Reshaping a minibinder against a Saccharomycetales ribosomal protein/NADH dehydrogenase domain-containing protein

An exposed strand edge offers backbone hydrogen bonds, but water can satisfy those too. A binder must also cover the nearby hydrophobic side chains without stranding the charged and polar groups among them. That was the problem posed by this site on a ribosomal protein/NADH dehydrogenase domain-containing protein from Saccharomycetales.

Target sequence: MSTKLVLSKSLRELRFFFSQTGSESAAVKSFLNKEYKTIKDSNPHLPVLIRECSNISPALIMRFEKGVEVKKSLDKLTEEEISSVLTKAIN

The starting minibinder had 67 residues, with three strands and a helix: GPPVLEEEIIKTKNYSMRLRAYPDEKKPGEFVFVVDMKLGPNLTPEELQTMFNIRLKFREDFLKKNQ

The predicted pose of the binder on its target:
């Protein structure tokens, strides 16, 4: 059975940032590998973008309606904490 | 900004990628890799793993050519 990950209806875009090889980005990559399908099944309208860049700290930018953007550091977060960042995001 | 040393653009039905290598301006002789990915609504877990493998191979192939 799929777990649901219903996000705010005002959310318009997710953009993940992480490094290819840094251990600090491993949780974000693992989270995406495990949860991308659930995210899209629960939020079929929501675009997901990734920028992978050498030597950056993992982060998430959430763009909401009316052009509002919220940036969250994902450094040192577990997969469960990353999920919580997404589900608690309200604007 | 720094010159683009290598670029690949891959577009499929369910995703697109732009892969670039740049010289590292802070560490001469080293490189910075930037990969932009757009994930489509019907992307499968296998396709996501394929995208990750593609960018690993891009980096590996580039480094072998430029060692």
């Amino acid at each position: 059975m799929s777990t649901k990950l219903v996000l705010s209806k005002s959310l318009r875009e997710l953009r993940f940032f992480f490094s290819q090889t840094g251990s600090e980005s491993a949780a974000v990559k693992s989270f995406l590998n495990k949860e991308y399908k659930t995210i899209k099944d629960s939020n079929p309208h929501l675009p997901v973008l990734i920028r992978e860049c050498s030597n950056i700290s993992p982060a998430l930018i959430m763009r909401f309606e009316k052009g509002v953007e919220v940036k969250k550091s994902l450094d040192k977060l577990t997969e469960e904490e990353i999920s919580s960042v997404l589900t608690k995001a309200i604007n | 900004g720094p010159p683009v040393l290598e670029e690949e653009i891959i577009k499929t039905k369910n995703y697109s990628m732009r892969l670039r290598a740049y010289p590292d301006e802070k560490k001469p002789g080293e490189f910075v890799f930037v990969v932009d990915m757009k994930l489509g609504p019907n992307l499968t877990p296998e396709e996501l793993q394929t995208m990750f493998n593609i960018r690993l191979k891009f980096r590996e192939d580039f480094l072998k050519k430029n060692q």

All structures and binding outcomes described here were computed, not measured. Each round altered the template, meaning the best design so far. Residues belong to the binder unless marked as the target's.

Round 1. V34Y+G40H changed a third-strand valine lying against target R51 and C53, and a loop glycine whose backbone hydrogen-bonded to target Y36. The design ranked far worse. Both new residues kept those contacts, so the loss had no clear explanation, although tyrosine's bulk or the loss of glycine's flexibility may have caused strain.

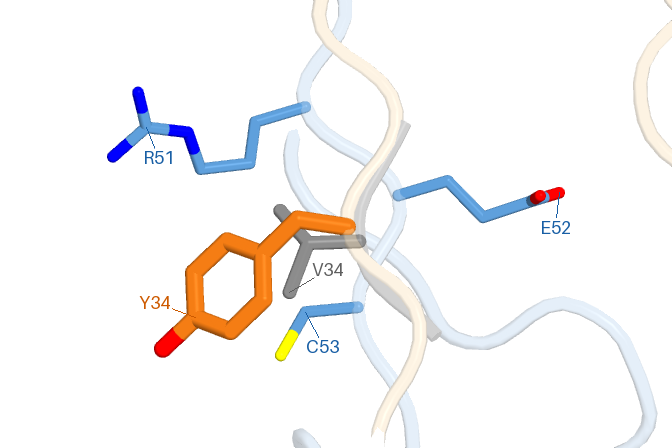
V34Y beside target R51, E52 and C53, with the old side chain gray, the new one orange and target residues blue. The close-ups each come from a single predicted structure, whose polar contacts are dashed; the text counts only contacts that most of the models share.

Round 2. V32Q+M37W+P41W replaced strand residues resting on target S54 and I50, respectively, and a loop proline that grazed target Y36, K40 and P44. The modelled interaction became much weaker. Q32 left target S54, W41 leaned on target K40, and W37 kept methionine's backbone bond and packing with target I50. An indole may have fitted poorly, but no single cause was isolated.

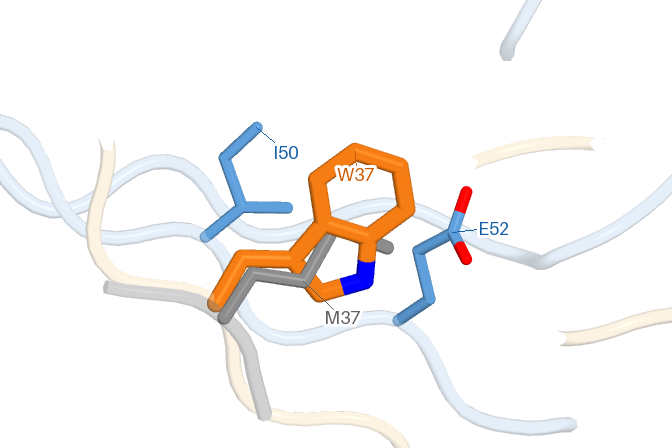
M37W with target I50 and E52.

Round 3. G40E+R55L altered the glycine bonded to target Y36 and a helix arginine that formed a salt bridge with target E52, close to the positive target K29. The ranking was essentially unchanged. E40 kept the backbone bond, and L55 lay against target Q20 and E52. R59 took over the salt bridge, perhaps compensating.

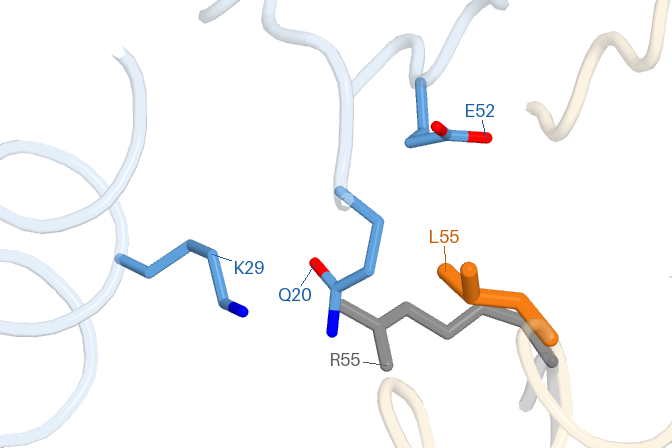
R55L with target Q20, K29 and E52.

Round 4. In F33I+Q49S+F52I, F33 had been backbone-bonded to target S54, Q49 had brushed target N33, and F52 had rested on target F18 and N33. The modelled interface held level. I33 preserved the hydrogen bonds, which evidently needed no aromatic ring. Neither S49 nor I52 made steady contact, leaving their tolerance unexplained.

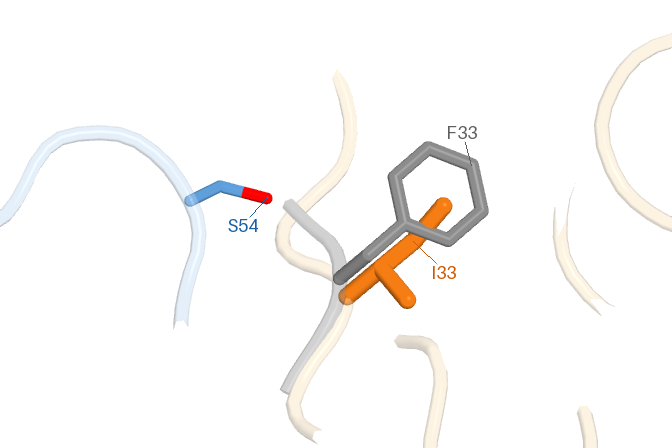
F33I with target S54.

Round 5. I9K+Y22F+F52W changed two strand residues with no steady target contact and the phenylalanine on target F18 and N33. The modelled interaction grew stronger, and this design became the template. W52 stayed on target F18 and hydrogen-bonded to target N33. The indole NH, which phenylalanine lacks, plausibly helped, though the other substitutions could have acted through the binder's fold.

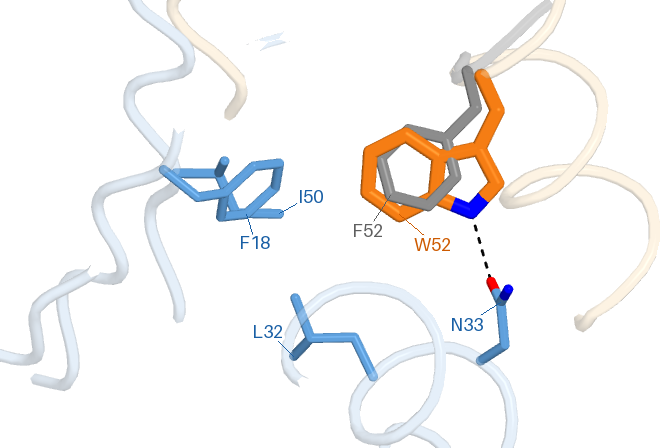
F52W with target F18, L32, N33 and I50.

Round 6. K64R exchanged a helix lysine that had no lasting contact with the target. The design ranked about the same. Arginine found no partner either, and keeping the charge probably left this surface much as it was.

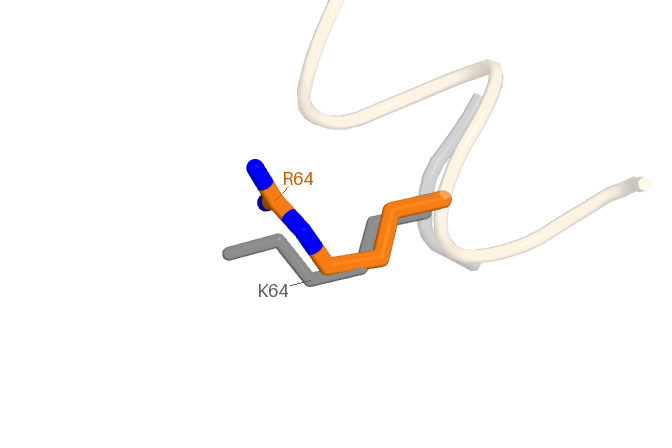
K64R, with no target residue near enough to draw.

Round 7. F33A+L43Y+L48I replaced residues that met target S54, Y36 and N33, respectively. The modelled interface deteriorated. Y43 still touched target Y36, but A33 lost the hydrogen bonds to target S54, I48 only skimmed target N33, and W52 lost its bond there. Alanine favors strands less than phenylalanine or isoleucine does, which may have loosened the pairing.

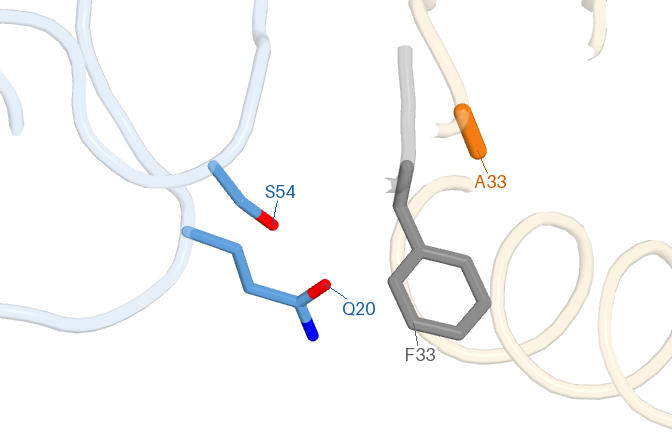
F33A with target Q20 and S54.

Round 8. E8K+I10V+V32E altered two first-strand residues outside the interface and the valine against target S54. Predicted binding hardly moved. E32 only brushed target S54 and N55, and F33 lost its bonds to target S54. This end of the pairing seemed able to fray cheaply, so fraying alone probably did not explain round 7.

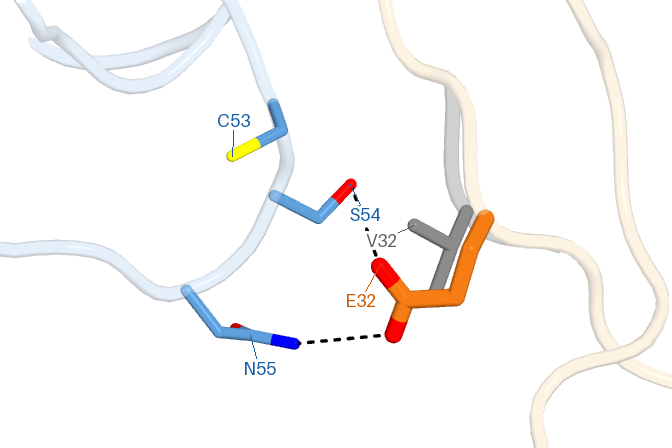
V32E with target C53, S54 and N55.

Round 9. R55S, made alone, shortened the arginine that paired with target E52 near target K29. The design ranked better and became the template. Serine hydrogen-bonded to target E52, while W52 gained contact with target Q20 and R59 with target T21. Relief of charge repulsion may have helped, but leucine had also removed that charge without a gain, alongside G40E. Serine's small size and hydroxyl therefore probably mattered.

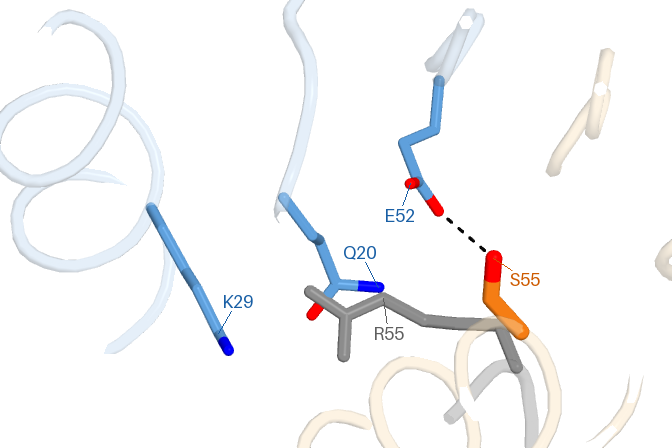
R55S with target Q20, K29 and E52.

Round 10. W52F+N66H changed the tryptophan touching target F18, Q20, K29, L32, N33 and I50, plus a helix asparagine outside the interface. The modelled interface improved, and both substitutions were carried forward. F52 covered target F18, K29 and I50, while V32, F33 and M37 gained packing. The smaller ring may have seated better once S55 was present, though H66 could have contributed.

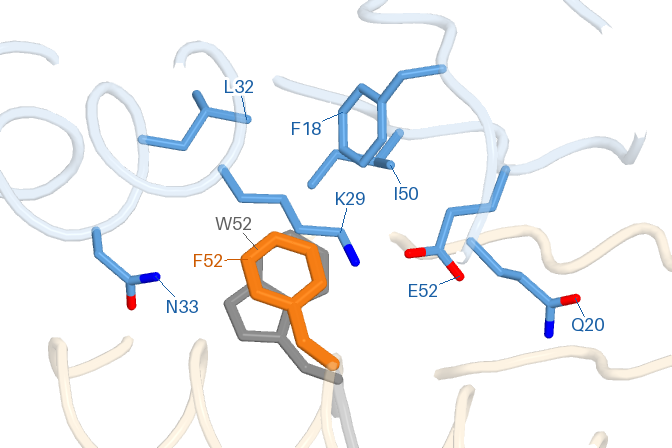
W52F with target F18, Q20, K29, L32, N33, I50 and E52.

Round 11. G40M+R59N replaced the glycine bonded to target Y36 and the arginine lying along target Q20 and T21. No real change in rank followed. M40 retained the backbone bond, while N59 scarcely reached target Q20. As in round 3, glycine appeared dispensable, arguing against lost flexibility as the explanation for round 1.

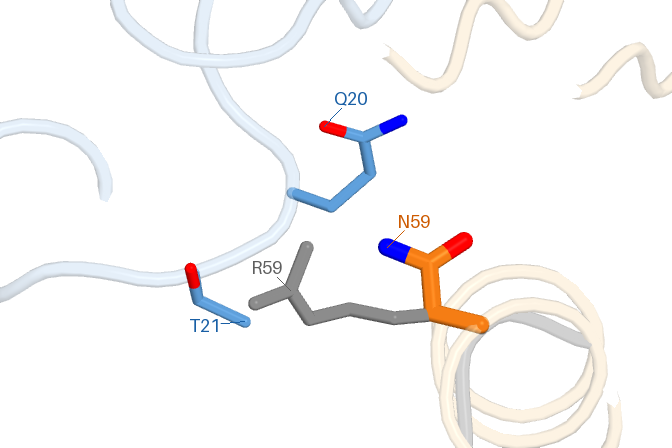
R59N with target Q20 and T21.

Round 12. V35W+P45A changed a valine backbone-paired with target E52 and a helix proline that grazed target N33. The modelled interface deteriorated sharply. A45 still grazed that residue, and W35 added packing on target Q20 and E52, but S55 lost its backbone bond to target Q20 and R59 its packing there. The indole probably crowded the helix away.

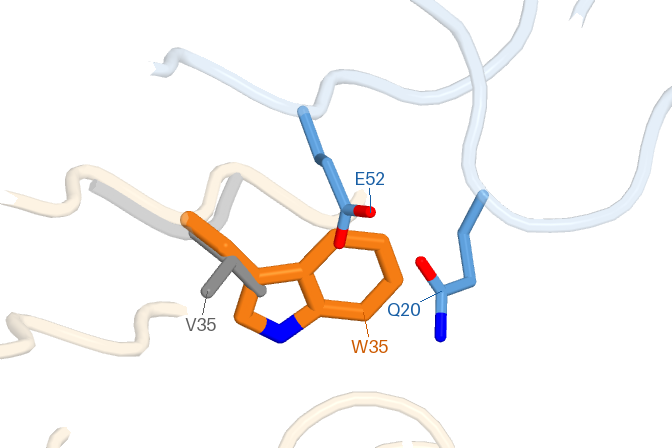
V35W with target Q20 and E52.

Round 13. V35K+P45N+R59H revisited the valine paired with target E52, the proline near target N33 and the arginine on target Q20 and T21. The modelled interaction weakened. K35 formed a salt bridge with target E52, K35 and H59 both hydrogen-bonded to target Q20, and N45 remained peripheral. The new bonds may not have repaid the cost of shedding water and of lost packing by V32 and F33.

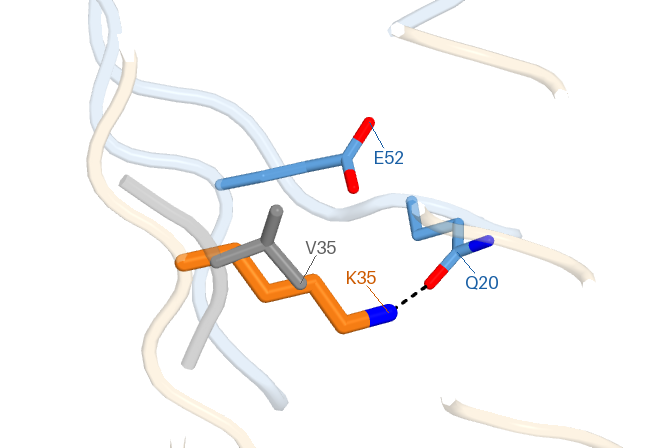
V35K with target Q20 and E52.

Round 14. L39Y+Q49Y+L56Y replaced a leucine nestled among target Y36, V48 and I50, a glutamine hydrogen-bonded to target N33, and a leucine on target Q20. This variant ranked far below the template. Y39 lost both packing and backbone pairing with target V48, and the other tyrosines made only glancing contact. The rings were probably too large for one or more of these places.

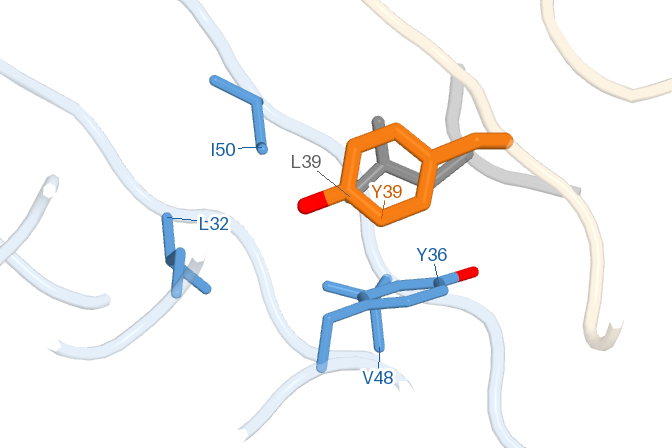
L39Y with target L32, Y36, V48 and I50.

Round 15. K11V+L43V+F52W altered a lysine outside the interface, the loop leucine on target Y36, and the phenylalanine on target F18, K29 and I50. The design ranked worse. V43 kept its contact and W52 again bonded to target N33, but K38 disengaged from target L49 and L39 from target V48. Either the shorter loop residue or the larger ring might have shifted the strand.

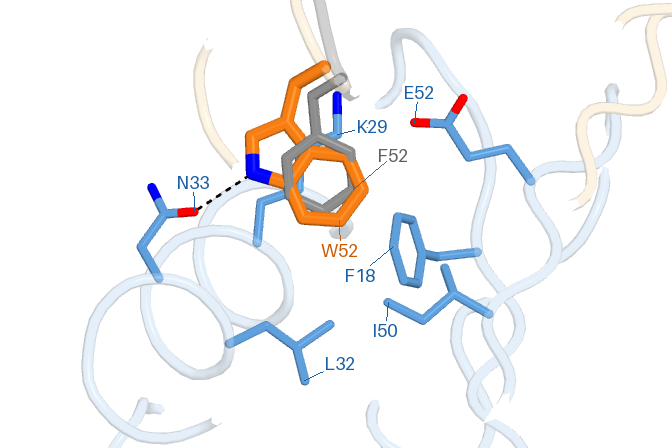
F52W with target F18, K29, L32, N33, I50 and E52.

Round 16. V34Q+D36E+F52D changed the valine resting on target R51, the aspartate salt-bridged to it, and the ring on target F18, K29 and I50. A much weaker modelled interaction resulted. E36 kept the bridge, but Q34 left target R51. D52 paired with target K29 while approaching the negative target E52, probably a poor exchange for hydrophobic cover.

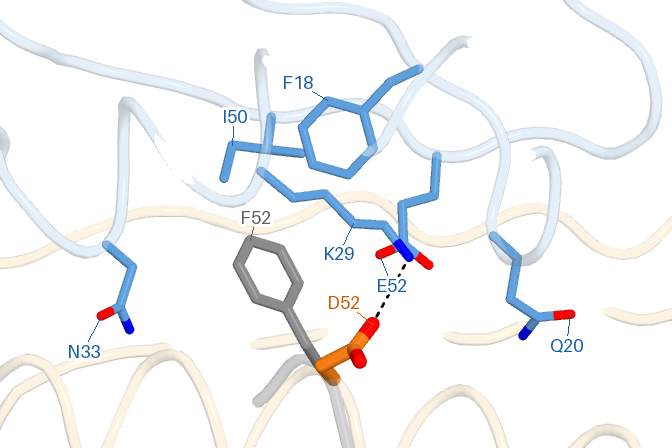
F52D with target F18, Q20, K29, N33, I50 and E52.

Round 17. R59S trimmed the arginine lying on target Q20 and T21. The modelled interface was neither better nor worse. Serine made only faint contact with target Q20, suggesting, with round 11, that the long side chain gave little net benefit.

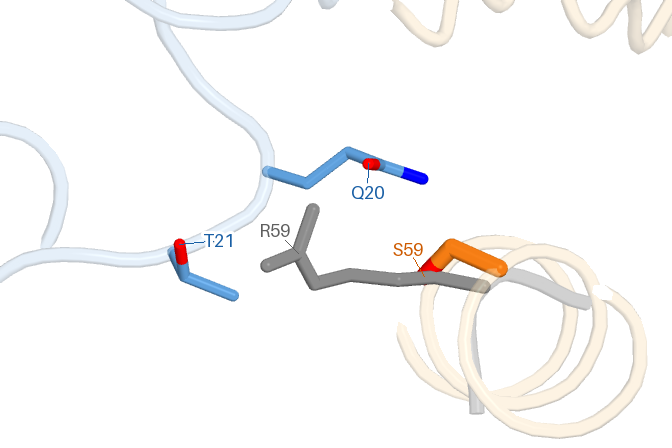
R59S with target Q20 and T21.

Round 18. V34M+F52L replaced the valine on target R51 and the phenylalanine on target F18, K29 and I50. The ranking stayed about level. M34 reached target R51 and C53, while L52 lay against target F18, Q20 and K29. Flexible nonpolar side chains apparently sufficed at both positions.

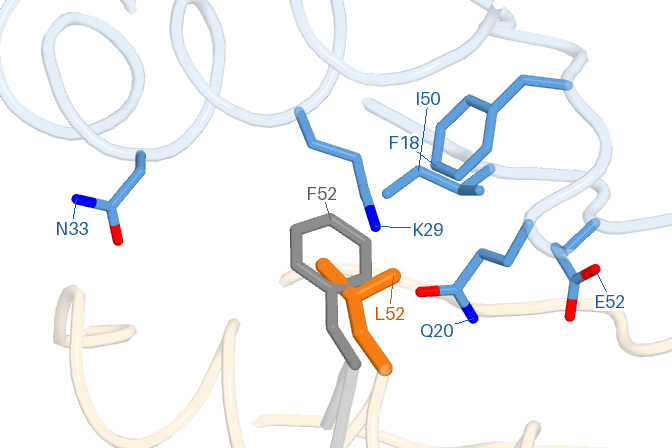
F52L with target F18, Q20, K29, N33, I50 and E52.

Round 19. V32K+V35L+F52S altered the valines meeting target S54 and E52, and the ring on target F18, K29 and I50. The modelled interface deteriorated greatly. K32 hardly reached target S54, L35 pressed on target Q20 and E52, and S52 had no steady partner. Since I52 had lost contact without penalty, serine's polarity or crowding at position 35 seemed likelier causes than lost contact alone.

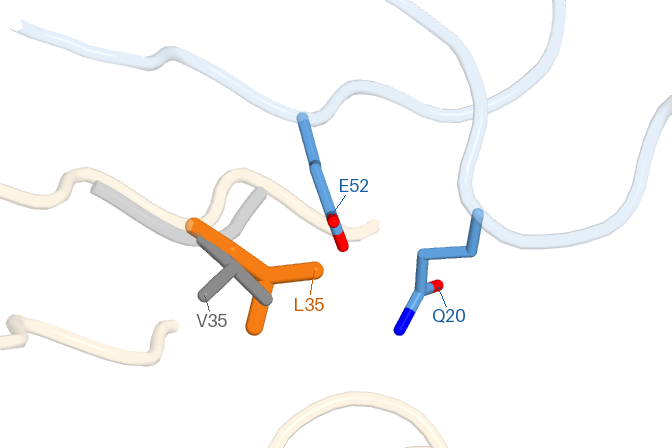
V35L with target Q20 and E52.

The best design was the template from round 10, which differed from the start by I9K+Y22F+R55S+N66H. It ranked far better than the starting design, and its interface was predicted with confidence.

Final sequence: GPPVLEEEKIKTKNYSMRLRAFPDEKKPGEFVFVVDMKLGPNLTPEELQTMFNISLKFREDFLKKHQ

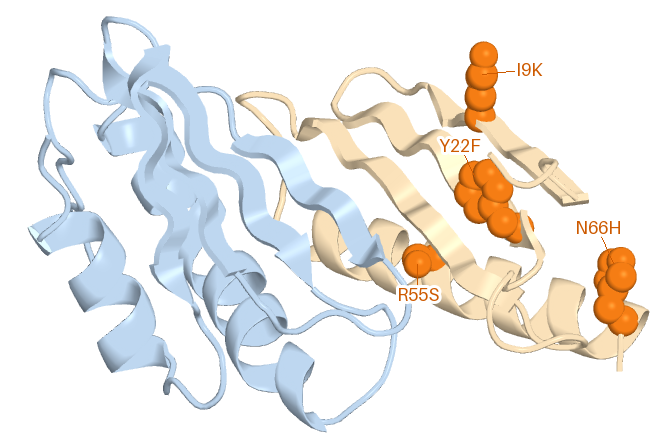
The final complex, with the target pale blue, the binder pale orange and side chains that differ from the start as orange spheres.

The predictions favored a binder strand, residues 33 to 39, paired through its backbone with target S54, E52, I50 and V48. Along it they favored phenylalanine or isoleucine at 33, valine or methionine at 34, and compact valine at 35. The best design also kept D36 against target R51, M37 on target I50, and L39 and L43 on target Y36. Positions 40 and 59 accepted varied side chains.

On the helix, the predictions favored a small hydroxyl side chain at 55 facing target Q20 and E52, the only gain traced to a single substitution. Position 52 was best kept hydrophobic, with phenylalanine or leucine alongside S55. The changes to avoid, all judged in combinations, were larger residues at 35, bulky aromatics at 34, 37 or 39, alanine at 33, and small polar or acidic residues at 52.